# Designing a minibinder against MazF

The target was MazF, annotated as a transcriptional modulator of MazE/toxin, from Desulfurellales.

Target sequence: MTRYSFGDIVIIGFPFTNMNNAVMRPAMVLVDIGDEDVIVCKITSQKRDVDTDLYINNWRDKGLLRQSYVRLSKIATLNRKDIKKKMDRLNEEDIEKAKDILRKLLEL

Starting binder: SVEEIIAGMLKFQEQIADVLDEKENEELAQKLEALYYRLKVEQYDENVRKEILREANKIVREIQ

Modelled complex:
Amino acid sequence: MTRYSFGDIVIIGFPFTNMNNAVMRPAMVLVDIGDEDVIVCKITSQKRDVDTDLYINNWRDKGLLRQSYVRLSKIATLNRKDIKKKMDRLNEEDIEKAKDILRKLLEL
Amino acid sequence: SVEEIIAGMLKFQEQIADVLDEKENEELAQKLEALYYRLKVEQYDENVRKEILREANKIVREIQ
């Protein structure tokens, strides 16, 4: 059983009614609950001028297609089976920045 | 062949980089991004890889 850690960059997939249009997108793991649930944040190439996005350093080396951001305000709970592949992991500097942003976002 | 898979991914990346810089094609660019990540997951199934690349080429031609 694969266990994910905070800062893991994964590819998630959702089957739609059209089998040829399965949507795959990157996401960052927030927490692996250890049951069937994994909590993630959206990764997007769409820049917003918001302070809850985290720019991903070395995104190319991590397997991302474009300059990308973790949108920490877009949190979702997934079934573990929806995670199709682990690509890489944020570097430690970015992990610490993500934690700082989340603390402010969640008022912790 | 590993070399063919690597070359295909690099070519795919190069082809869509130009498309992704065009503002008017953002919807099609998002479709290409989804195909890129699907390729990362399914590239070792030859039939699926060929289908993904065929679909990507169709989208690139629509933009041109």
């Amino acid at each position: 059983m694969t266990r994910y850690s905070f800062g893991d960059i994964v590819i998630i997939g959702f089957p739609f009614t059209n089998m040829n249009n399965a949507v795959m997108r990157p996401a960052m793991v927030l927490v692996d609950i250890g049951d069937e649930d994994v909590i993630v944040c959206k990764i997007t190439s769409q820049k917003r001028d918001v302070d809850t996005d985290l720019y991903i350093n070395n995104w190319r080396d991590k397997g991302l297609l474009r300059q990308s951001y973790v949108r920490l305000s877009k949190i979702a709970t997934l079934n573990r089976k929806d995670i199709k592949k682990k690509m890489d992991r944020l570097n430690e500097e970015d992990i610490e920045k993500a934690k700082d942003i989340l603390r402010k976002l969640l008022e912790l | 062949s590993v070399e063919e898979i690597i070359a295909g991914m690099l070519k795919f990346q190069e082809q869509i980089a130009d498309v992704l810089d065009e503002k008017e094609n953002e919807e099609l660019a998002q479709k290409l991004e989804a195909l890129y990540y699907r390729l990362k997951v399914e590239q070792y199934d030859e039939n699926v890889r060929k289908e993904i690349l065929r679909e990507a080429n169709k989208i690139v031609r629509e933009i041109q």

Every structure and effect described here came from prediction, and none was measured.

## The binder's second helix and its neighbours

Round 1 made the substitutions Ala34→Val/Arg38→Leu/Lys40→His in the binder. Ala34 had grazed the target's Met24, and Arg38 had rested on it. Lys40 had lain against target Ile11, Gly63 and Met87, with a backbone hydrogen bond to Lys85. Computed binding went down sharply, so the starting sequence remained the working design. The variant had no reliable pose, and no single substitution could be blamed.

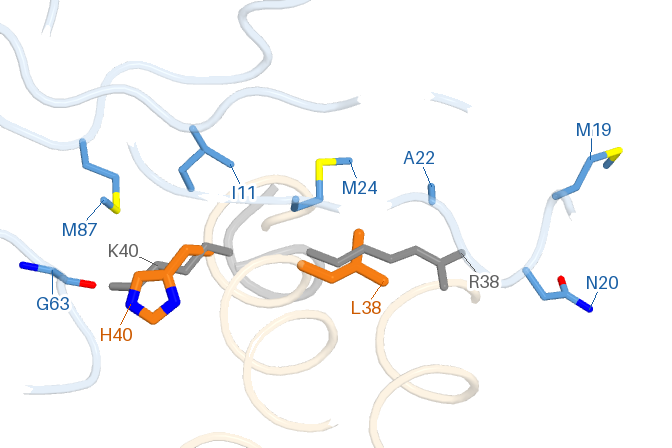
Lys40→His and Arg38→Leu laid onto the earlier pose near target Ile11, Met24 and Met87, with old side chains gray, new ones orange and target residues blue. Dashes in these pictures mark polar contacts in a single prediction; some don't hold up in repeat predictions, and the text doesn't count them.

Round 2 tried Ala34→Ile/Arg38→Lys/Glu55→Thr, changing two neighbours of the target's Met24 and a third-helix residue with no lasting contact. Computed binding went down, and the variant was dropped. Its placement was uncertain, though a branched side chain at 34 may have been awkward both here and in round 1.

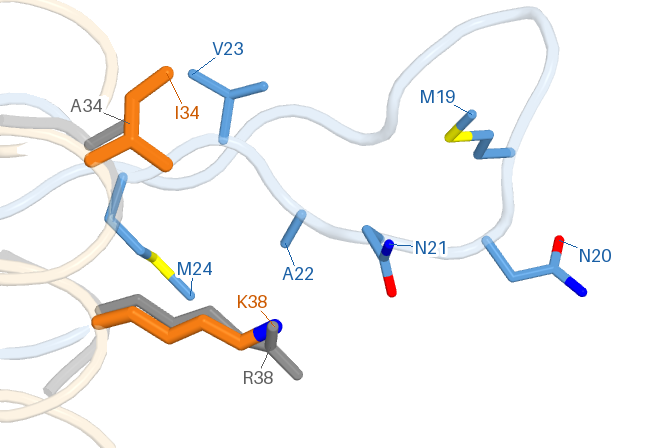
Arg38→Lys and Ala34→Ile beside target Asn20, Ala22 and Met24.

In round 3 came Leu20→Val/Glu33→Asn/Tyr37→Phe. Leu20 and Glu33 had both leaned on target Leu65 and Arg66, and Glu33 had added a salt bridge to Arg66 and a hydrogen bond to Ser45. Tyr37 had nestled among target Ile11, Met24, Pro26, Leu64 and Met87, hydrogen bonding to the backbone of Leu65. Computed binding fell steeply, and nothing was kept. No dependable pose emerged, perhaps because the tyrosine hydroxyl and the glutamate charge had disappeared together.

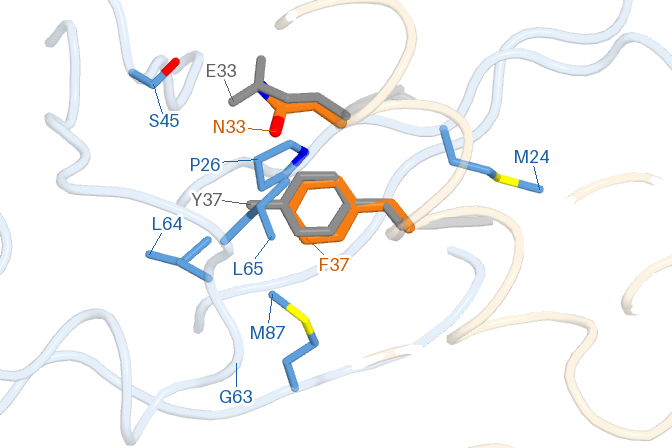
Tyr37→Phe and Glu33→Asn with target Met24, Pro26, Ser45 and Leu65.

Round 4 tested Glu33→Phe alone, replacing the partner of target Ser45 and Arg66. Computed binding went far down, and the glutamate stayed. The model could not settle on a placement, plausibly because a bulky ring offered neither a hydrogen bond nor a countercharge.

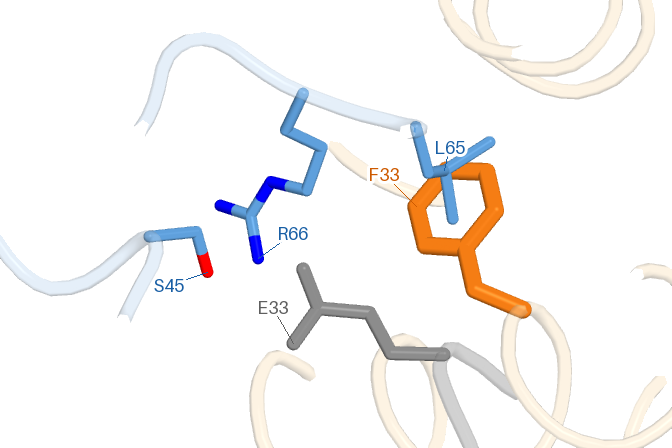
Glu33→Phe laid onto the earlier pose beside target Ser45, Leu65 and Arg66.

Round 5 combined Glu26→Gln/Glu42→Gln/Glu55→Arg. Glu26 had hydrogen bonded to target Gln46, Glu42 had brushed Met24, and Glu55 had stood clear. A large drop in computed binding ruled the set out and left no trustworthy pose. Removing three negative charges and adding a positive one may have suited a site containing arginine and lysine poorly.

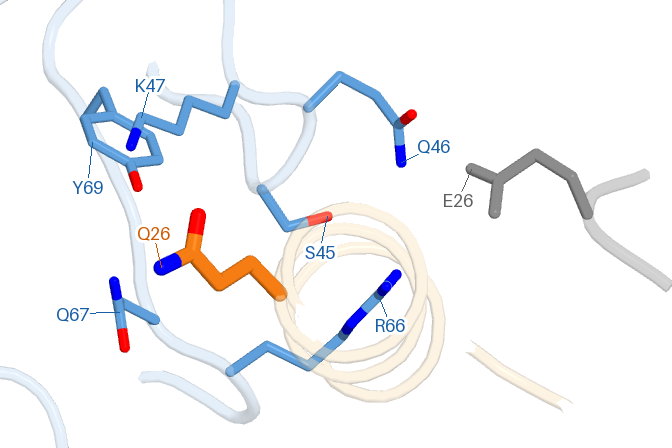
Glu26→Gln laid onto the earlier pose near target Gln46, Lys47 and Arg66.

Round 6 introduced Leu20→Ile/Glu33→Asp/Ala34→Leu, at two residues touching target Leu65 and Arg66 and one skimming Met24. Computed binding went down heavily, and the working design stood. The pose was unresolved. Aspartate kept the charge but might have lacked the reach, although either leucine change could also have mattered.

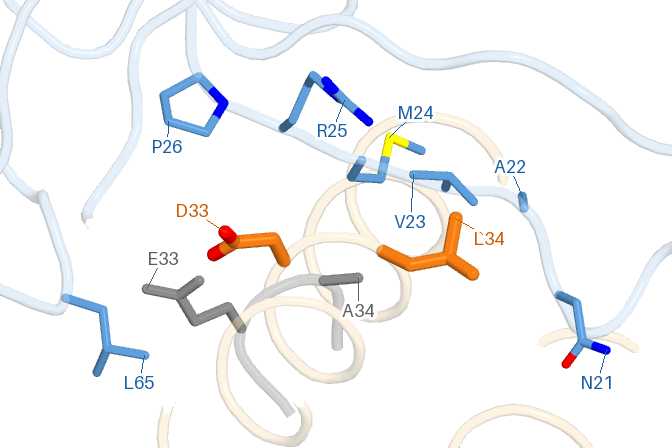
Glu33→Asp and Ala34→Leu laid onto the earlier pose near target Met24, Pro26 and Leu65.

## Around the target's Leu65 and Ile11

Round 7 made Gln13→Leu/Leu20→Asn/Arg38→Leu. Gln13 had just reached target Leu65, Leu20 had covered Leu65 and Arg66, and Arg38 had met Met24. Computed binding went down, so these were discarded. Leu38 still lay on Met24, but positions 13 and 20 made no stable contact. The first helix seemed to shift: binder Leu10 and Glu14 engaged the Leu65–Arg66 loop, while Ile16 left it and Lys40 lost Ile11 and Gly63. The new contacts apparently failed to replace the old.

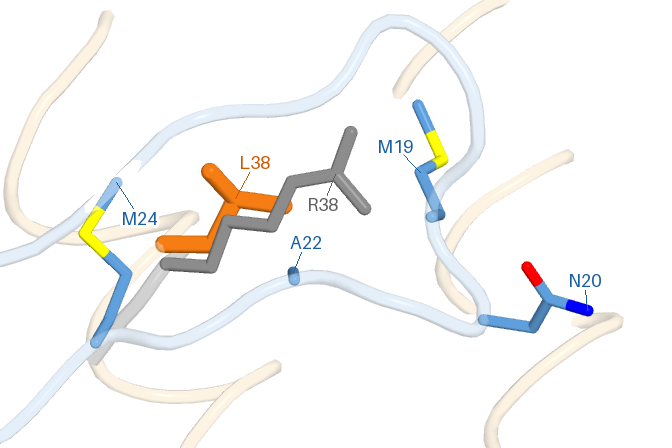
Arg38→Leu beside target Met19, Ala22 and Met24.

Round 8 tried Asp18→Glu/Ala34→Pro/Lys40→Leu. Asp18 had been off the interface, Ala34 at the edge of target Met24, and Lys40 against Ile11, Gly63 and Met87. Computed binding held about level, and the working design was retained. Leu40 gave up Gly63 and Met87 but kept Ile11 and the backbone bond to Lys85, suggesting that lysine's charge was dispensable. Pro34 still grazed Met24, and binder Ala29 came against Arg66.

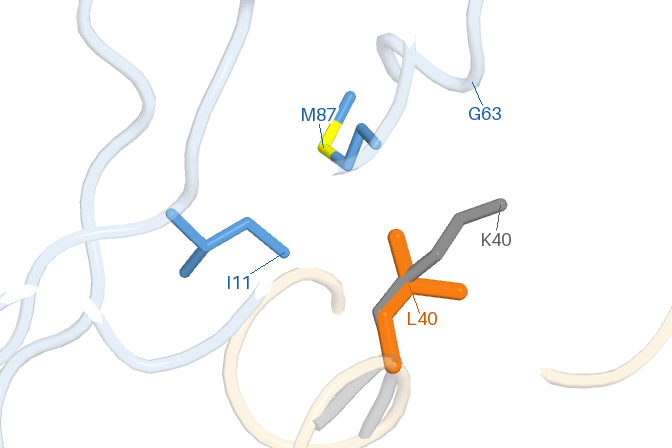
Lys40→Leu with target Ile11, Gly63 and Met87.

## The hydrophobic pocket and its rim

Round 9 brought Leu20→Ile/Glu33→Leu/Tyr37→Trp, altering two contacts with target Leu65 and Arg66 and the ring in the pocket around Pro26. Computed binding went down a long way, and the set was rejected. With no credible pose, an oversized ring and the loss of Glu33's polar bonds were both possible causes.

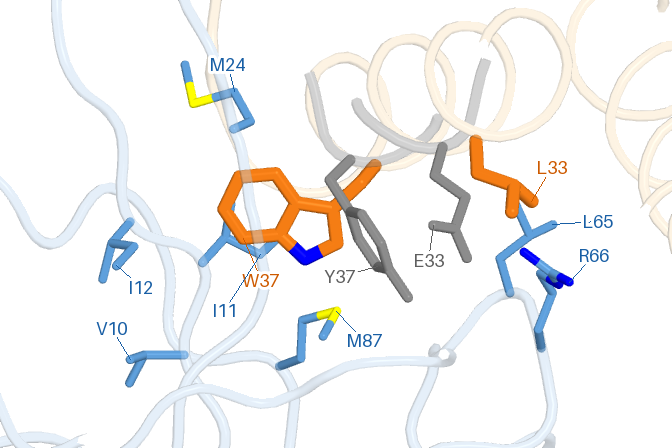
Tyr37→Trp and Glu33→Leu laid onto the earlier pose near target Ile11, Met24, Leu65 and Arg66.

Round 10 changed only the pocket residue, with Tyr37→Val. Computed binding dropped greatly, and tyrosine stayed. No placement was convincing. Valine was probably too short to fill the pocket, and its side chain could not hydrogen bond to the target's Leu65 backbone.

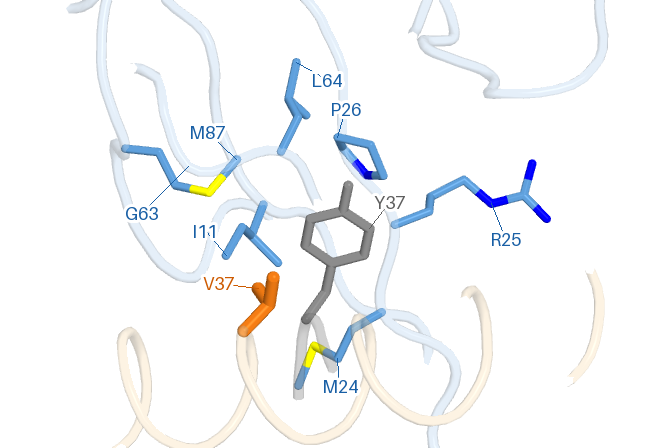
Tyr37→Val laid onto the earlier pose among target Ile11, Met24, Pro26 and Leu64.

Round 11 made Ala29→Leu, at a second-helix position with no consistent target contact. Computed binding went up, and this became the working design. Leu29 now lay against the target's Arg66. Arginine has a hydrocarbon stem beneath its charged tip, and leucine was probably long enough to cover part of it.

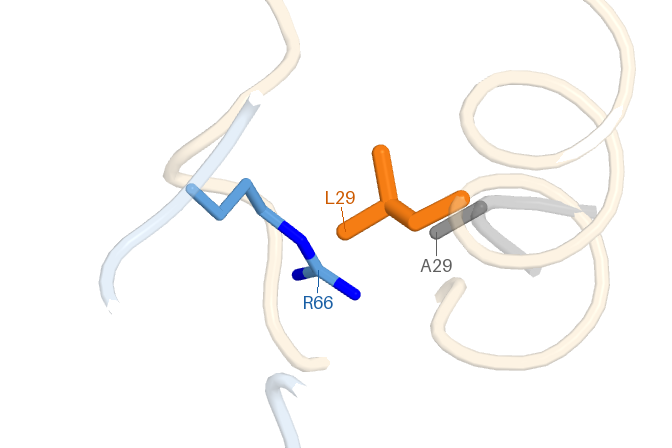
Ala29→Leu beside target Arg66.

Round 12 added Gln30→Leu/Ala34→Gly/Tyr37→His. Gln30 and Ala34 had lightly touched target Gln46 and Met24, respectively, while Tyr37 had filled the pocket. Down went computed binding, by a wide margin, and none was adopted. The pose was indeterminate. Histidine may have been too small and polar for the pocket, and glycine could have loosened the helix.

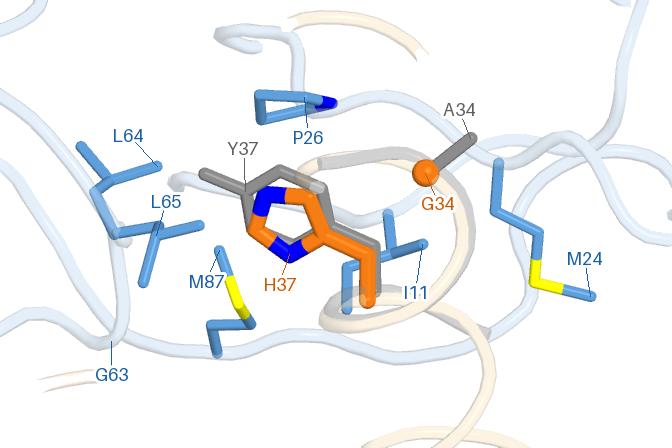
Tyr37→His and Ala34→Gly with target Ile11, Met24, Pro26 and Leu65.

## Along the target's Leu65–Arg66 loop

Round 13 made Gln13→Phe/Asp21→Glu/Asp45→Ser, at two first-helix positions and one in a binder loop, none then in regular contact with the target. Computed binding went up greatly, and all three entered the working design. Glu21 formed a salt bridge with target Arg66, Phe13 brushed Leu65, and the binder's new Ser45 stayed clear. Binder Ala17 and Leu32 settled on Leu65 and Tyr36 reached Leu64, while Ile16 and Leu20 lost their contacts. The salt bridge and the repacking were both plausible contributors, but no substitution was tested alone.

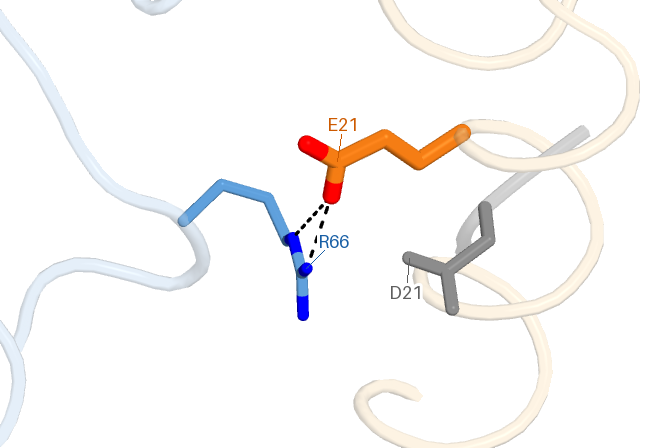
Asp21→Glu beside target Arg66.

Round 14 tested Glu33→Asn, where the glutamate had been hydrogen bonding to the target's Ser45. Computed binding went down, and Glu33 was kept. Asn33 only skimmed target Met24, Ser45 and Leu65, without that bond. Together with the earlier replacements, this suggested that the position needed both length and an acidic tip.

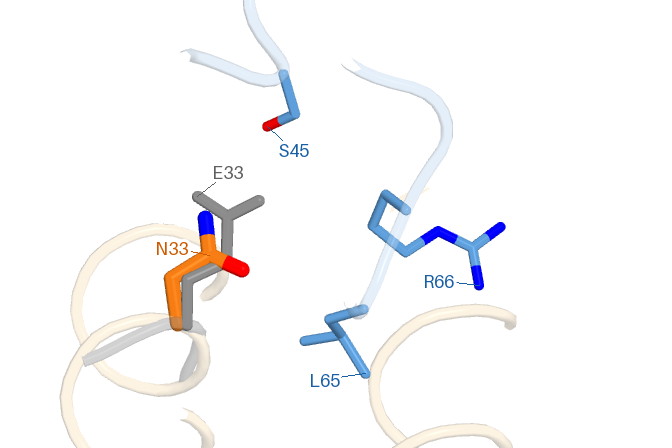
Glu33→Asn near target Ser45, Leu65 and Arg66.

Round 15 tried Glu14→Asn/Ala17→Val/Ala34→Glu. Glu14 had grazed target Arg60 and Leu65, Ala17 had sat on Leu65, and Ala34 had brushed Met24. Computed binding rose, and the three were carried forward. Each new residue kept its predecessor's contacts, while binder Lys40 lost Gly63. Valine may have covered Leu65 more fully, but the contacts did not clearly explain the gain.

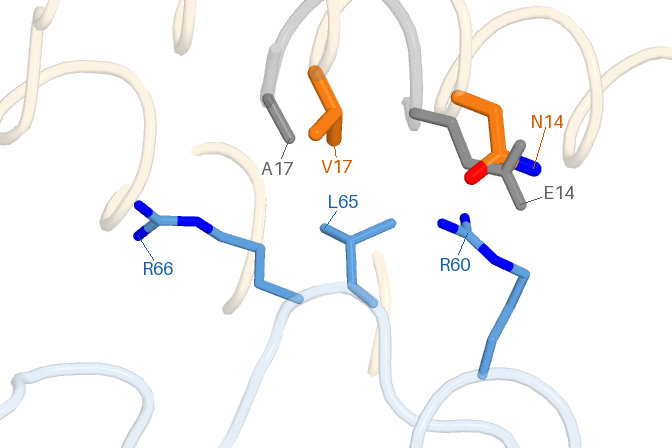
Ala17→Val and Glu14→Asn with target Arg60, Leu65 and Arg66.

Round 16 made Glu21→Asp/Leu29→Ala/Lys40→Leu. Glu21 had paired with target Arg66, Leu29 had rested on it, and Lys40 had held Ile11 and, through its backbone, Lys85. Computed binding barely moved, so the working design stood. Asp21 preserved the salt bridge and Leu40 kept both partners, but Ala29 hardly reached Arg66, and binder Tyr36 left Leu64. Compensation may have come from binder Val17 packing against Arg66, Glu33 forming a salt bridge to it, and Gln30 hydrogen bonding to Gln46.

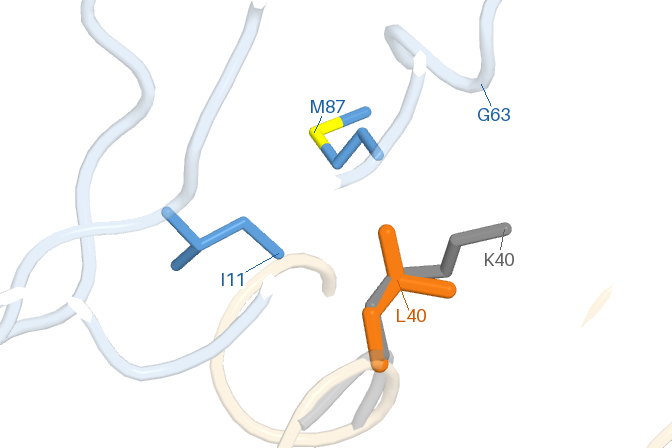
Lys40→Leu near target Ile11, Gly63 and Met87.

Round 17 shortened three side chains with Glu26→Asp/Leu29→Val/Glu34→Asp. Glu26 had linked target Gln46 and Arg66, Leu29 had flanked Arg66, and Glu34 had bordered Met24. Computed binding went down markedly, and the variant was set aside. Asp26 kept the salt bridge but lost the hydrogen bond to Gln46, while the other two retained their contacts. That lost bond may have mattered, as may the weaker helix preference of all three replacements.

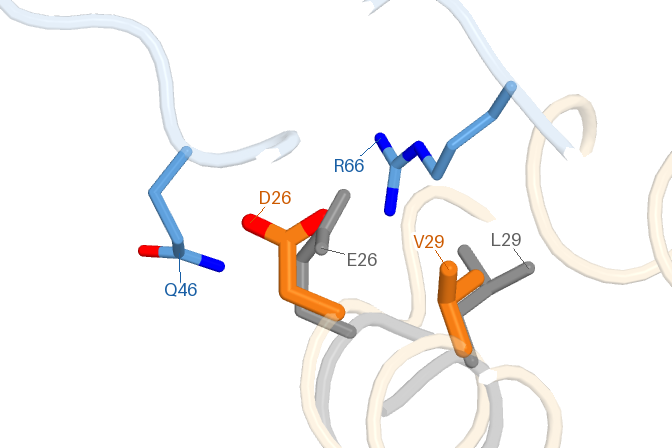
Glu26→Asp and Leu29→Val with target Gln46 and Arg66.

Round 18 introduced Glu21→Arg/Leu29→Asn/Gln30→Arg, replacing a salt bridge and a packing contact with target Arg66 and a light touch on Gln46. Computed binding declined, and none was kept. Neither new arginine held onto the target, though Asn29 still met Arg66 and binder Val17 and Glu34 gained contacts with Arg66 and Val23, respectively. Trading a salt bridge for positive charge near Arg66 was a likely cost.

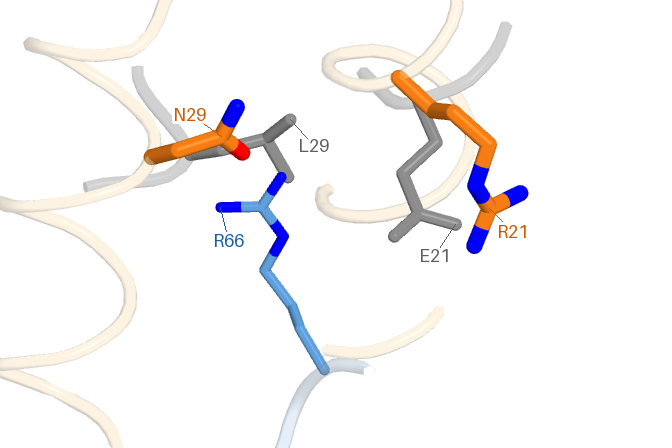
Leu29→Asn and Glu21→Arg beside target Arg66.

## The whole interface

The best design came from round 15 and carried Gln13→Phe/Glu14→Asn/Ala17→Val/Asp21→Glu/Ala29→Leu/Ala34→Glu/Asp45→Ser. Its computed binding was far above the start's, and its interface was modelled with confidence.

Final binder: SVEEIIAGMLKFFNQIVDVLEEKENEELLQKLEELYYRLKVEQYSENVRKEILREANKIVREIQ

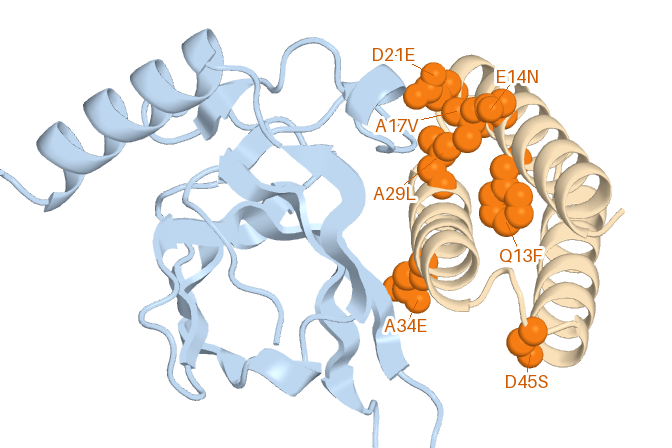
The final complex, with the target pale blue, the binder pale orange and side chains that differ from the start as orange spheres.

The predictions favored tyrosine at binder position 37, filling the target's Ile11, Met24, Pro26, Leu64 and Met87 pocket and hydrogen bonding to the Leu65 backbone. Every variant replacing it fared far worse, though only valine was tested alone. Binder Val41 and Arg38 covered the adjoining Met24, and position 40 appeared to accept lysine or leucine against Ile11.

The target's Leu65 was best surrounded by hydrophobic surface, supplied by binder Val17, Leu32 and Tyr36, which also hydrogen bonded to the Gly63 backbone. For target Arg66, the predictions favored acids at binder positions 21 and 26, with leucine at 29 alongside, although alanine there was tolerated in one combination. Aspartate could make the salt bridge at 21, whereas glutamates at 26 and 33 reached the target's Gln46 and Ser45.

On these predictions, the changes to avoid were replacing Tyr37, shortening or neutralizing Glu33 and, less certainly, doing the same to Glu26 or bringing positive charge toward the target's Arg66.